Biochemist: The target is a bacterial addiction module antidote protein of the HigA family: MSKSSTTMPDNDQLPNPHPGEILLEEFLEPLALSQNALARAIDVPPRRINEIVMGKRAITADTDLRLARYFGMSEGFFLGLQADYDLMQRRRELGEQLERIAPRAA

The starting binder is a nanobody, numbered sequentially along its chain: EVQLVESGGGVVQPGGSLRLSCAASGFTFSKYYMYWYRQAAGIERELIASISSDGSTYYVDSVKGRFTISRDNSENTMYLQMNSLRAEDTGLYYCARGPRRGIGLSSSRLRELLYWGQGTLVTVSS

This is the structural model for those sequences.
Amino acid sequence: MSKSSTTMPDNDQLPNPHPGEILLEEFLEPLALSQNALARAIDVPPRRINEIVMGKRAITADTDLRLARYFGMSEGFFLGLQADYDLMQRRRELGEQLERIAPRAA
Amino acid sequence: EVQLVESGGGVVQPGGSLRLSCAASGFTFSKYYMYWYRQAAGIERELIASISSDGSTYYVDSVKGRFTISRDNSENTMYLQMNSLRAEDTGLYYCARGPRRGIGLSSSRLRELLYWGQGTLVTVSS
Repeated sequence: MSKSSTTMPDNDQLPNPHPGEILLEEFLEPLALSQNALARAIDVPPRRINEIVMGKRAITADTDLRLARYFGMSEGFFLGLQADYDLMQRRRELGEQLERIAPRAA
Repeated sequence: EVQLVESGGGVVQPGGSLRLSCAASGFTFSKYYMYWYRQAAGIERELIASISSDGSTYYVDSVKGRFTISRDNSENTMYLQMNSLRAEDTGLYYCARGPRRGIGLSSSRLRELLYWGQGTLVTVSS
């Protein structure tokens, strides 16, 4: 028995929101916290927050540490959302192209 | 406060059926992704199904075709219909409220955004 059971997981039907959507919808809106107030609280330019929320800017380690401290999340939480987003986005873009790469024999 | 109360668990023979319910309160139920997870002894909770705010569904391969997730937004209740039950389906079944848009189900980050119920036990044995 040598068949892989996972040739294409159903993950491509799953939602892949940008981390900025999560920041907006699950943190800012429920707390009635404006982007400008957040930027002041974590000492970053307001444009950084706005661009993250708009999906135009990636979350970096610096931003993650500041957000995690402020919201009480684990360090790496927001950065991990970014990594998950990037991987799923790129996997969907590559499609069959990725399958053409033969795994290196051990 | 957010409350999720599961019910409908029990003992059933292989091949049998059960219907689980999750009664929700303390939030606008219709706006949120909802999830069913299960936990067998000695392993982490695993996703089995999700349902979006507009009713779109997702199932892991091991339950596809046997389980059906649904929601009744007027009653603030989510359901899991489980048919053709197998011994490996035995476990503690959890209802969970996710983020409004949902996120990838294998992500440990999703788990940090979930609000969990207390679970209902399903035992499939002869």

Where does it sit?

Structural biologist: The structures and binding changes here are all computed, not measured. The binder mainly uses CDR3. Its R100, R101 and R109 form salt bridges with the target's acidic helical residues E21, E25, E26, E29 and D84. Binder I103 rests on target P17 and I22, and binder L113 on target F27 and F77.

Biochemist: How does the first trial, Y58F/R100W/R101K/L113Q, fare?

Structural biologist: It comes out far behind the start in the prediction. The substitutions replace both arginines facing the target's glutamates and turn a leucine that meets aromatic rings polar. The variant cannot be placed reliably, so its new contacts are unknown.

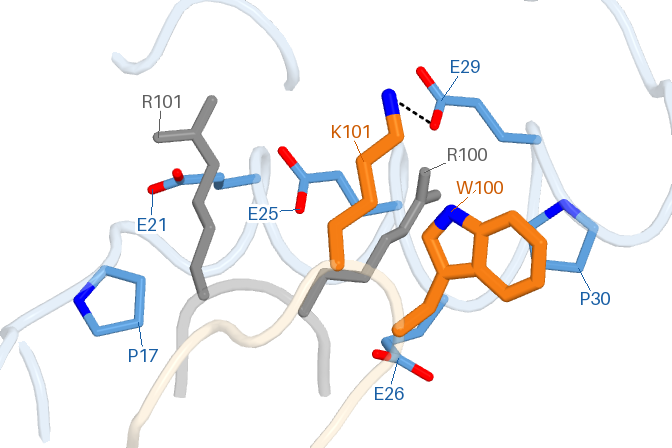
R100W/R101K near target E21, E25, E26 and E29, with old side chains gray, new ones orange and target residues blue. In every panel, a dashed line is a polar contact in that particular model; only those that persist from model to model count as bonds in the text.

Biochemist: What about R100L/G102P?

Structural biologist: It is predicted to weaken binding. Leucine cannot reproduce binder R100's salt bridges to target E26 and E29, and proline restricts a flexible backbone position. Either could matter, but the resulting geometry is uncertain.

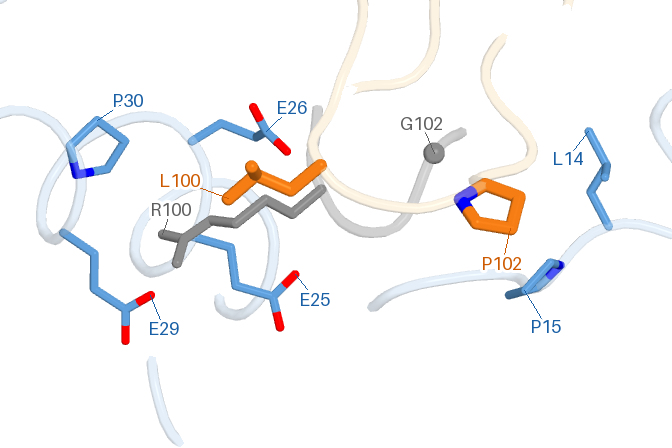
R100L/G102P near target P15, E25, E26 and E29.

Biochemist: And G102N/S106R?

Structural biologist: The prediction is essentially unchanged. Binder R106 gains a salt bridge to target D84, while binder N102 finds no lasting partner. The nanobody shifts and loses packing against target P15, E25 and E26, perhaps offsetting the gain.

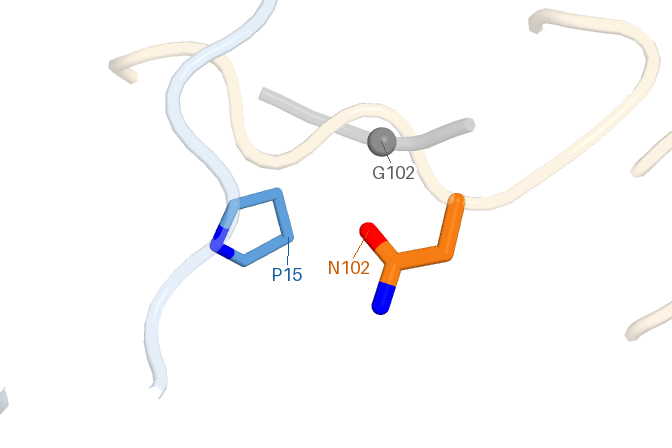
G102N beside target P15.

Biochemist: What does P99R/R101K/I103Y/R109L do?

Structural biologist: The predicted effect is strongly negative, with no dependable placement. Leucine cannot keep binder R109's salt bridge to target D84, and tyrosine may fit poorly against target P17 and I22. No substitution can be blamed alone.

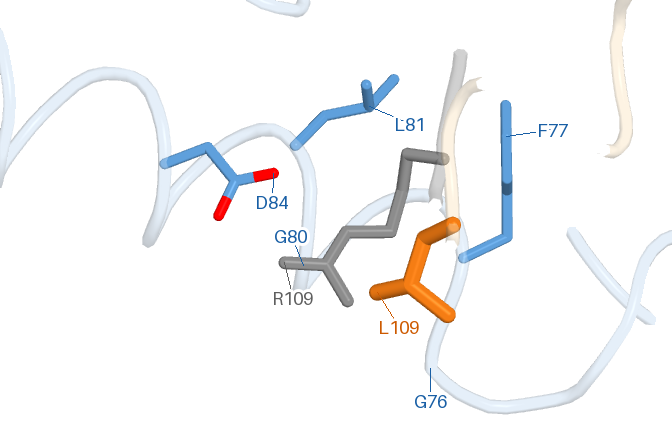
R109L, overlaid on the earlier pose, near target F77, G80, L81 and D84.

Biochemist: How about P99K/G102Y/G104Y/L113F?

Structural biologist: This is expected to be a much weaker binder. Both glycines only grazed the target around P15, so tyrosines might crowd or reshape the loop. Phenylalanine also adds bulk where leucine met target F27 and F77. The new contacts are unresolved.

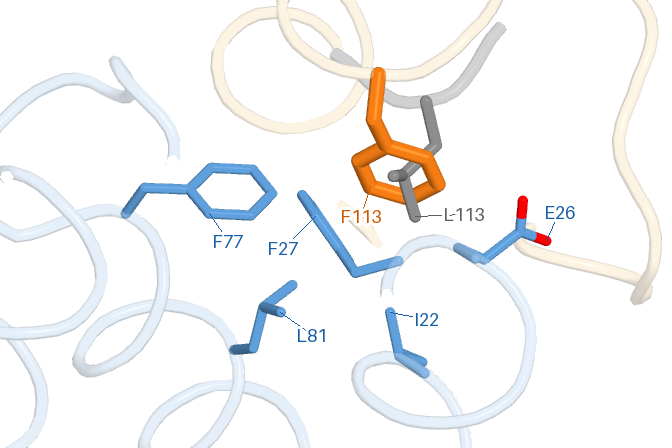
L113F near target I22, F27, F77 and L81.

Biochemist: And G102N/S106R/S107E/S108E?

Structural biologist: It comes out ahead in the prediction and becomes the current lead. In a shifted pose, binder N102 hydrogen-bonds to target T7. Target D84 gains a salt bridge from binder R106 and loses its hydrogen bond from binder S107.

G102N/S106R alone was neutral, so the added glutamate pair makes the difference here. Its own contacts don't explain why: binder E107 only brushes target S4, and binder E108 has no stable partner.

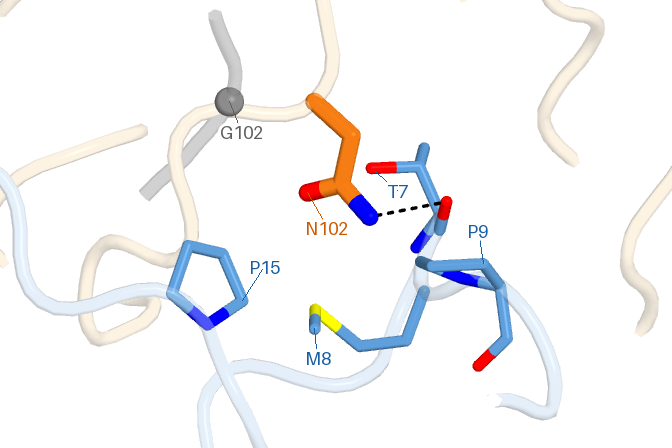
G102N near target T7, M8, P9 and P15.

Biochemist: From that lead, what does Y32M/R101T/L105H/R109Y give?

Structural biologist: It is predicted to weaken binding greatly. The arginines pairing with target E21, E25 and D84 are gone, and a more polar histidine replaces the leucine that lay against target I22 and L81. No trustworthy arrangement emerges.

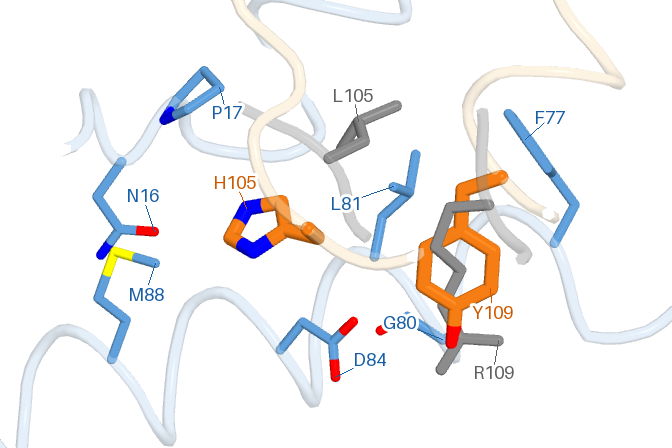
L105H/R109Y near target P17, F77, L81 and D84.

Biochemist: What happens with I103L/R106S?

Structural biologist: The predicted effect is positive, and both substitutions carry forward. Binder L103 settles against target P17 and I22, which isoleucine only skimmed in the previous lead, and binder P99 regains contact with target E26. Restoring serine gives up a salt bridge to target D84. Leucine's different branching may suit the hydrophobic patch, though neither change is tested alone.

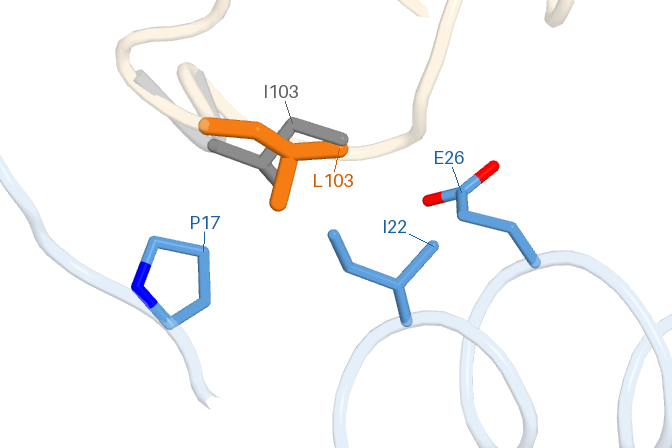
I103L near target P17, I22 and E26.

Biochemist: And R101F/N102P?

Structural biologist: It falls far behind the current lead in the prediction. Phenylalanine lies against target P17 and E25, and proline meets target L14, but the salt bridges to target E21 and E25 disappear. Nonpolar contact probably compensates poorly for that charge pairing.

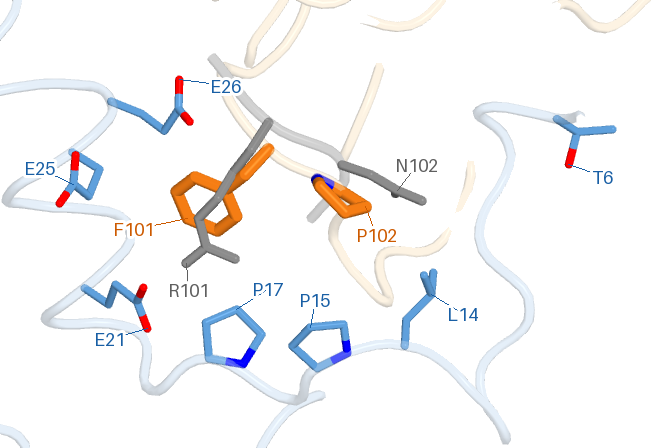
R101F/N102P near target L14, P17, E21 and E25.

Biochemist: How does Y32M/L103K/R109H/E112M compare?

Structural biologist: It is expected to bind much more weakly. Lysine gains salt bridges to target E21 and E25 but leaves target P17. Histidine offers target D84 a hydrogen bond in place of a salt bridge, and methionine loses the hydrogen bond to target S74. These losses may outweigh the new charge pairs.

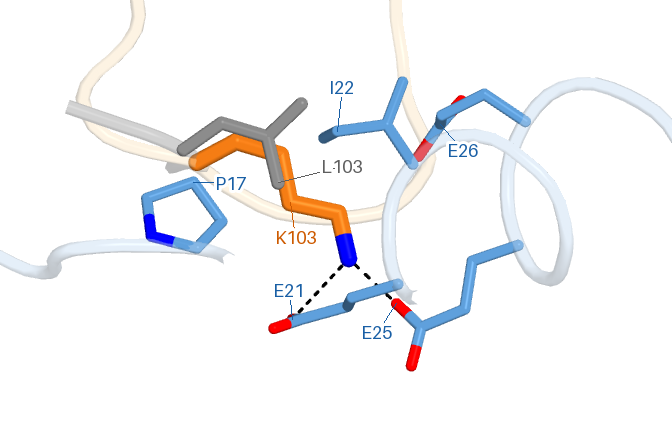
L103K near target P17, E21, I22, E25 and E26.

Biochemist: What about P99L/R101P/N102L/R111E?

Structural biologist: The predicted effect is large and negative, and the binder's position becomes unclear. Proline at 101 removes the charge that paired with target E21 and E25, while losing proline at 99, beside target E26, could further alter the loop's shape.

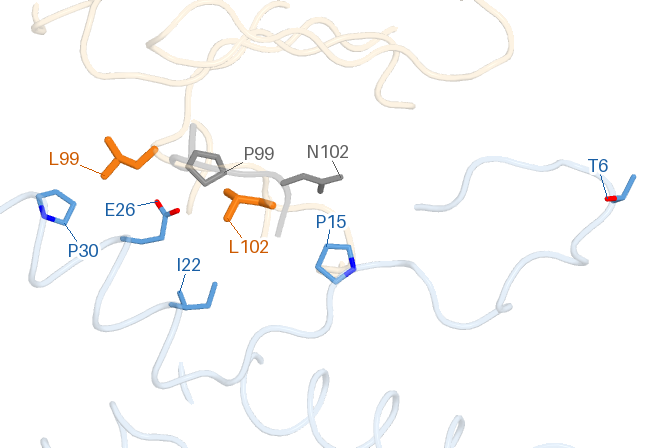
N102L/P99L near target T6, P15, E26 and P30.

Biochemist: And Y32H/Y35W/S106D/E107R?

Structural biologist: This trial comes out far behind in the prediction. Tryptophan loses binder Y35's contact with target T6, and the new arginine finds no steady partner. Binder D106 sits close to target D84, where the two negative charges probably repel.

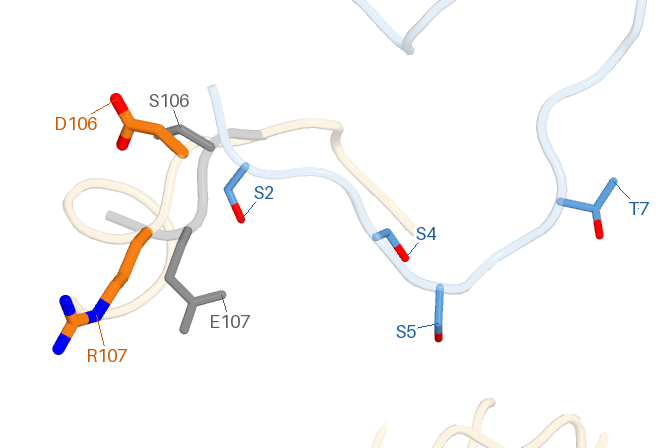
E107R/S106D near target S2, S4, S5 and T7.

Biochemist: What follows from R100N/L113E?

Structural biologist: Binding is predicted to weaken sharply. Asparagine cannot keep the salt bridge to target E29, and glutamate brings charge to a position that faced target F27 and F77. Burying it would probably be costly, although the variant's placement is uncertain.

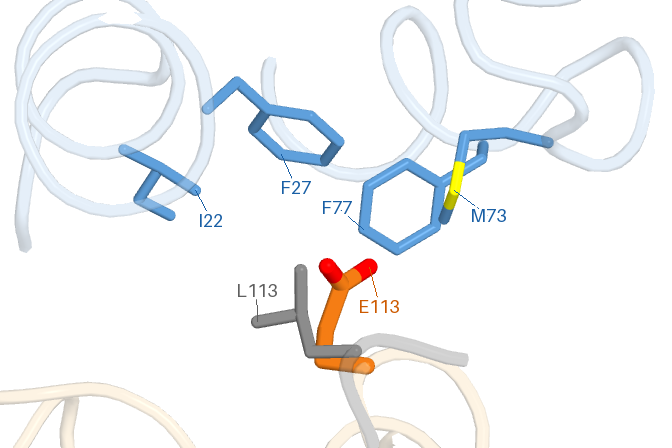
L113E, overlaid on the earlier pose, near target I22, F27, M73 and F77.

Biochemist: How about L105N/R109H?

Structural biologist: A much weaker binder is expected. Binder residue 105 trades its backbone hydrogen bond to target S4 for contact with target M88. Histidine keeps the packing against target G80 and L81 but only hydrogen-bonds to target D84. Being shorter and mostly uncharged, it may be a poor stand-in for arginine.

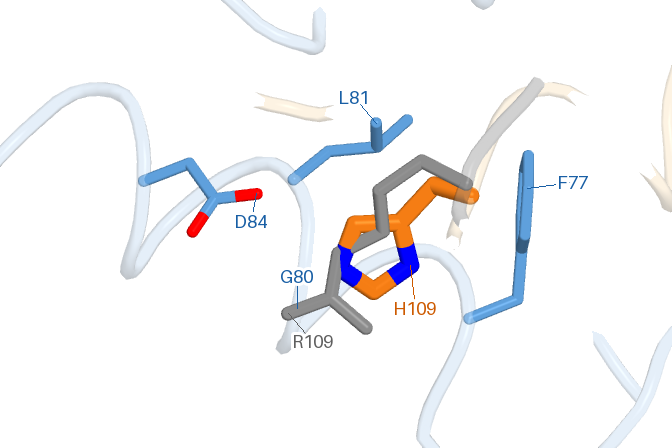
R109H near target F77, G80, L81 and D84.

Biochemist: And R100S/G104N/L105F/E112R?

Structural biologist: The predicted effect is negative. Asparagine gains contacts with target L14 and P15, and phenylalanine with target I22 and L81. However, serine loses the salt bridge to target E29, and arginine the hydrogen bond to target S74, which may matter more.

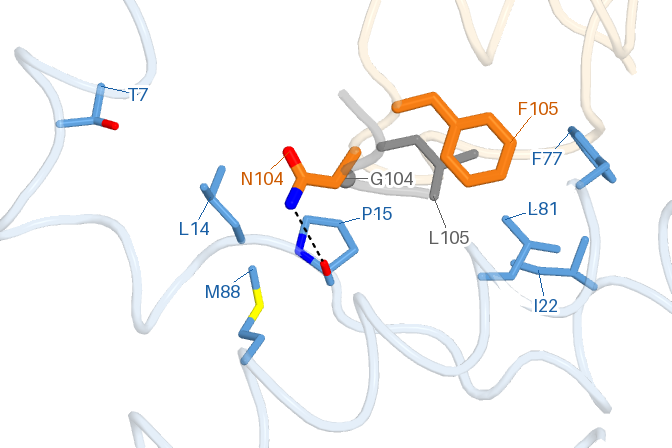
L105F/G104N near target L14, P15, I22 and L81.

Biochemist: What does R100K/L103R/S106M/E112K do?

Structural biologist: It lands far behind in the prediction. Binder R103 pairs with target E21, E25 and E26, and methionine packs broadly, including against target L81 and Y85. Yet the pose moves, binder K100 keeps none of arginine's contacts, and binder K112 loses target S74. Positive charge alone may not suffice at position 100.

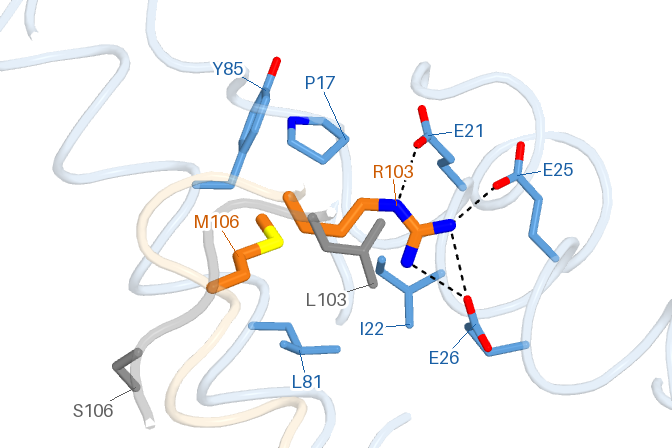
L103R/S106M near target P17, E21, E25, E26, L81 and Y85.

Biochemist: And N102D/S106P?

Structural biologist: It comes out about level in the prediction, so the current lead stays. Aspartate rests against target P15 and proline against target D84, replacing glancing contacts without a clear benefit.

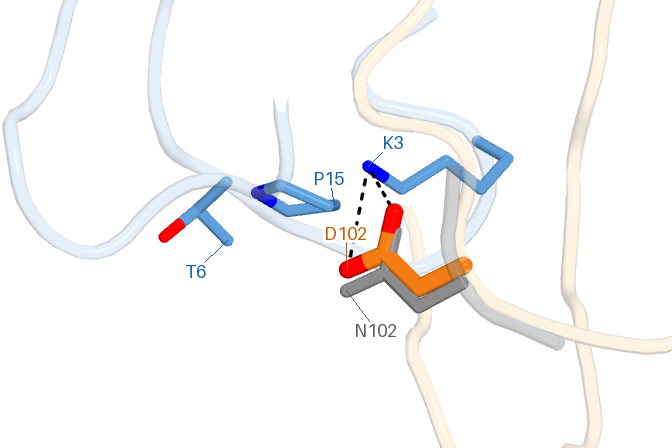
N102D near target K3, T6 and P15.

Biochemist: Which design is best overall?

Structural biologist: The one carrying G102N/I103L/S107E/S108E, with position 106 back to serine: EVQLVESGGGVVQPGGSLRLSCAASGFTFSKYYMYWYRQAAGIERELIASISSDGSTYYVDSVKGRFTISRDNSENTMYLQMNSLRAEDTGLYYCARGPRRNLGLSEERLRELLYWGQGTLVTVSS

It is expected to be a much stronger binder than the start, with moderate confidence in its predicted interface.

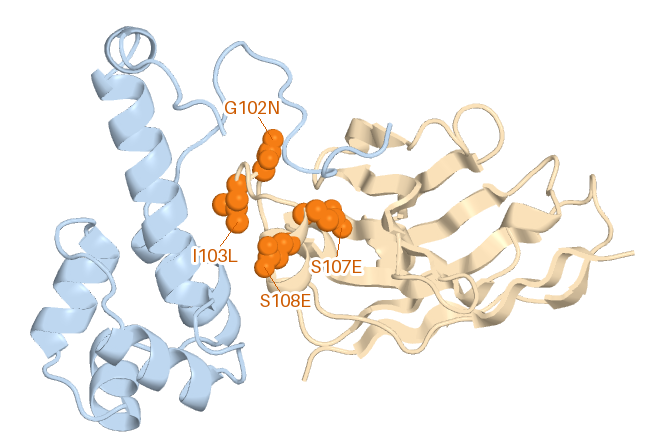
The final complex, with the target pale blue, the binder pale orange and the side chains changed from the start as orange spheres.

Biochemist: So what does this target want from a binder?

Structural biologist: The predictions favor a CDR3 that combines charge pairing with hydrophobic packing. Binder arginines belong at 100, for target E29 and the backbone of target E25; at 101, for target E21 and E25; and at 109, for target D84. Leucines suit 103, against target P17 and I22, and 113, against target F27 and F77. Glutamate at 112 supplies a hydrogen bond to target S74, and the glutamate pair at 107 and 108 is favored despite little direct contact.

The predictions argue against replacing those arginines, putting polar or charged side chains at the two leucine positions, or placing an acid beside target D84. Because the substitutions came in groups, each of these preferences remains an inference.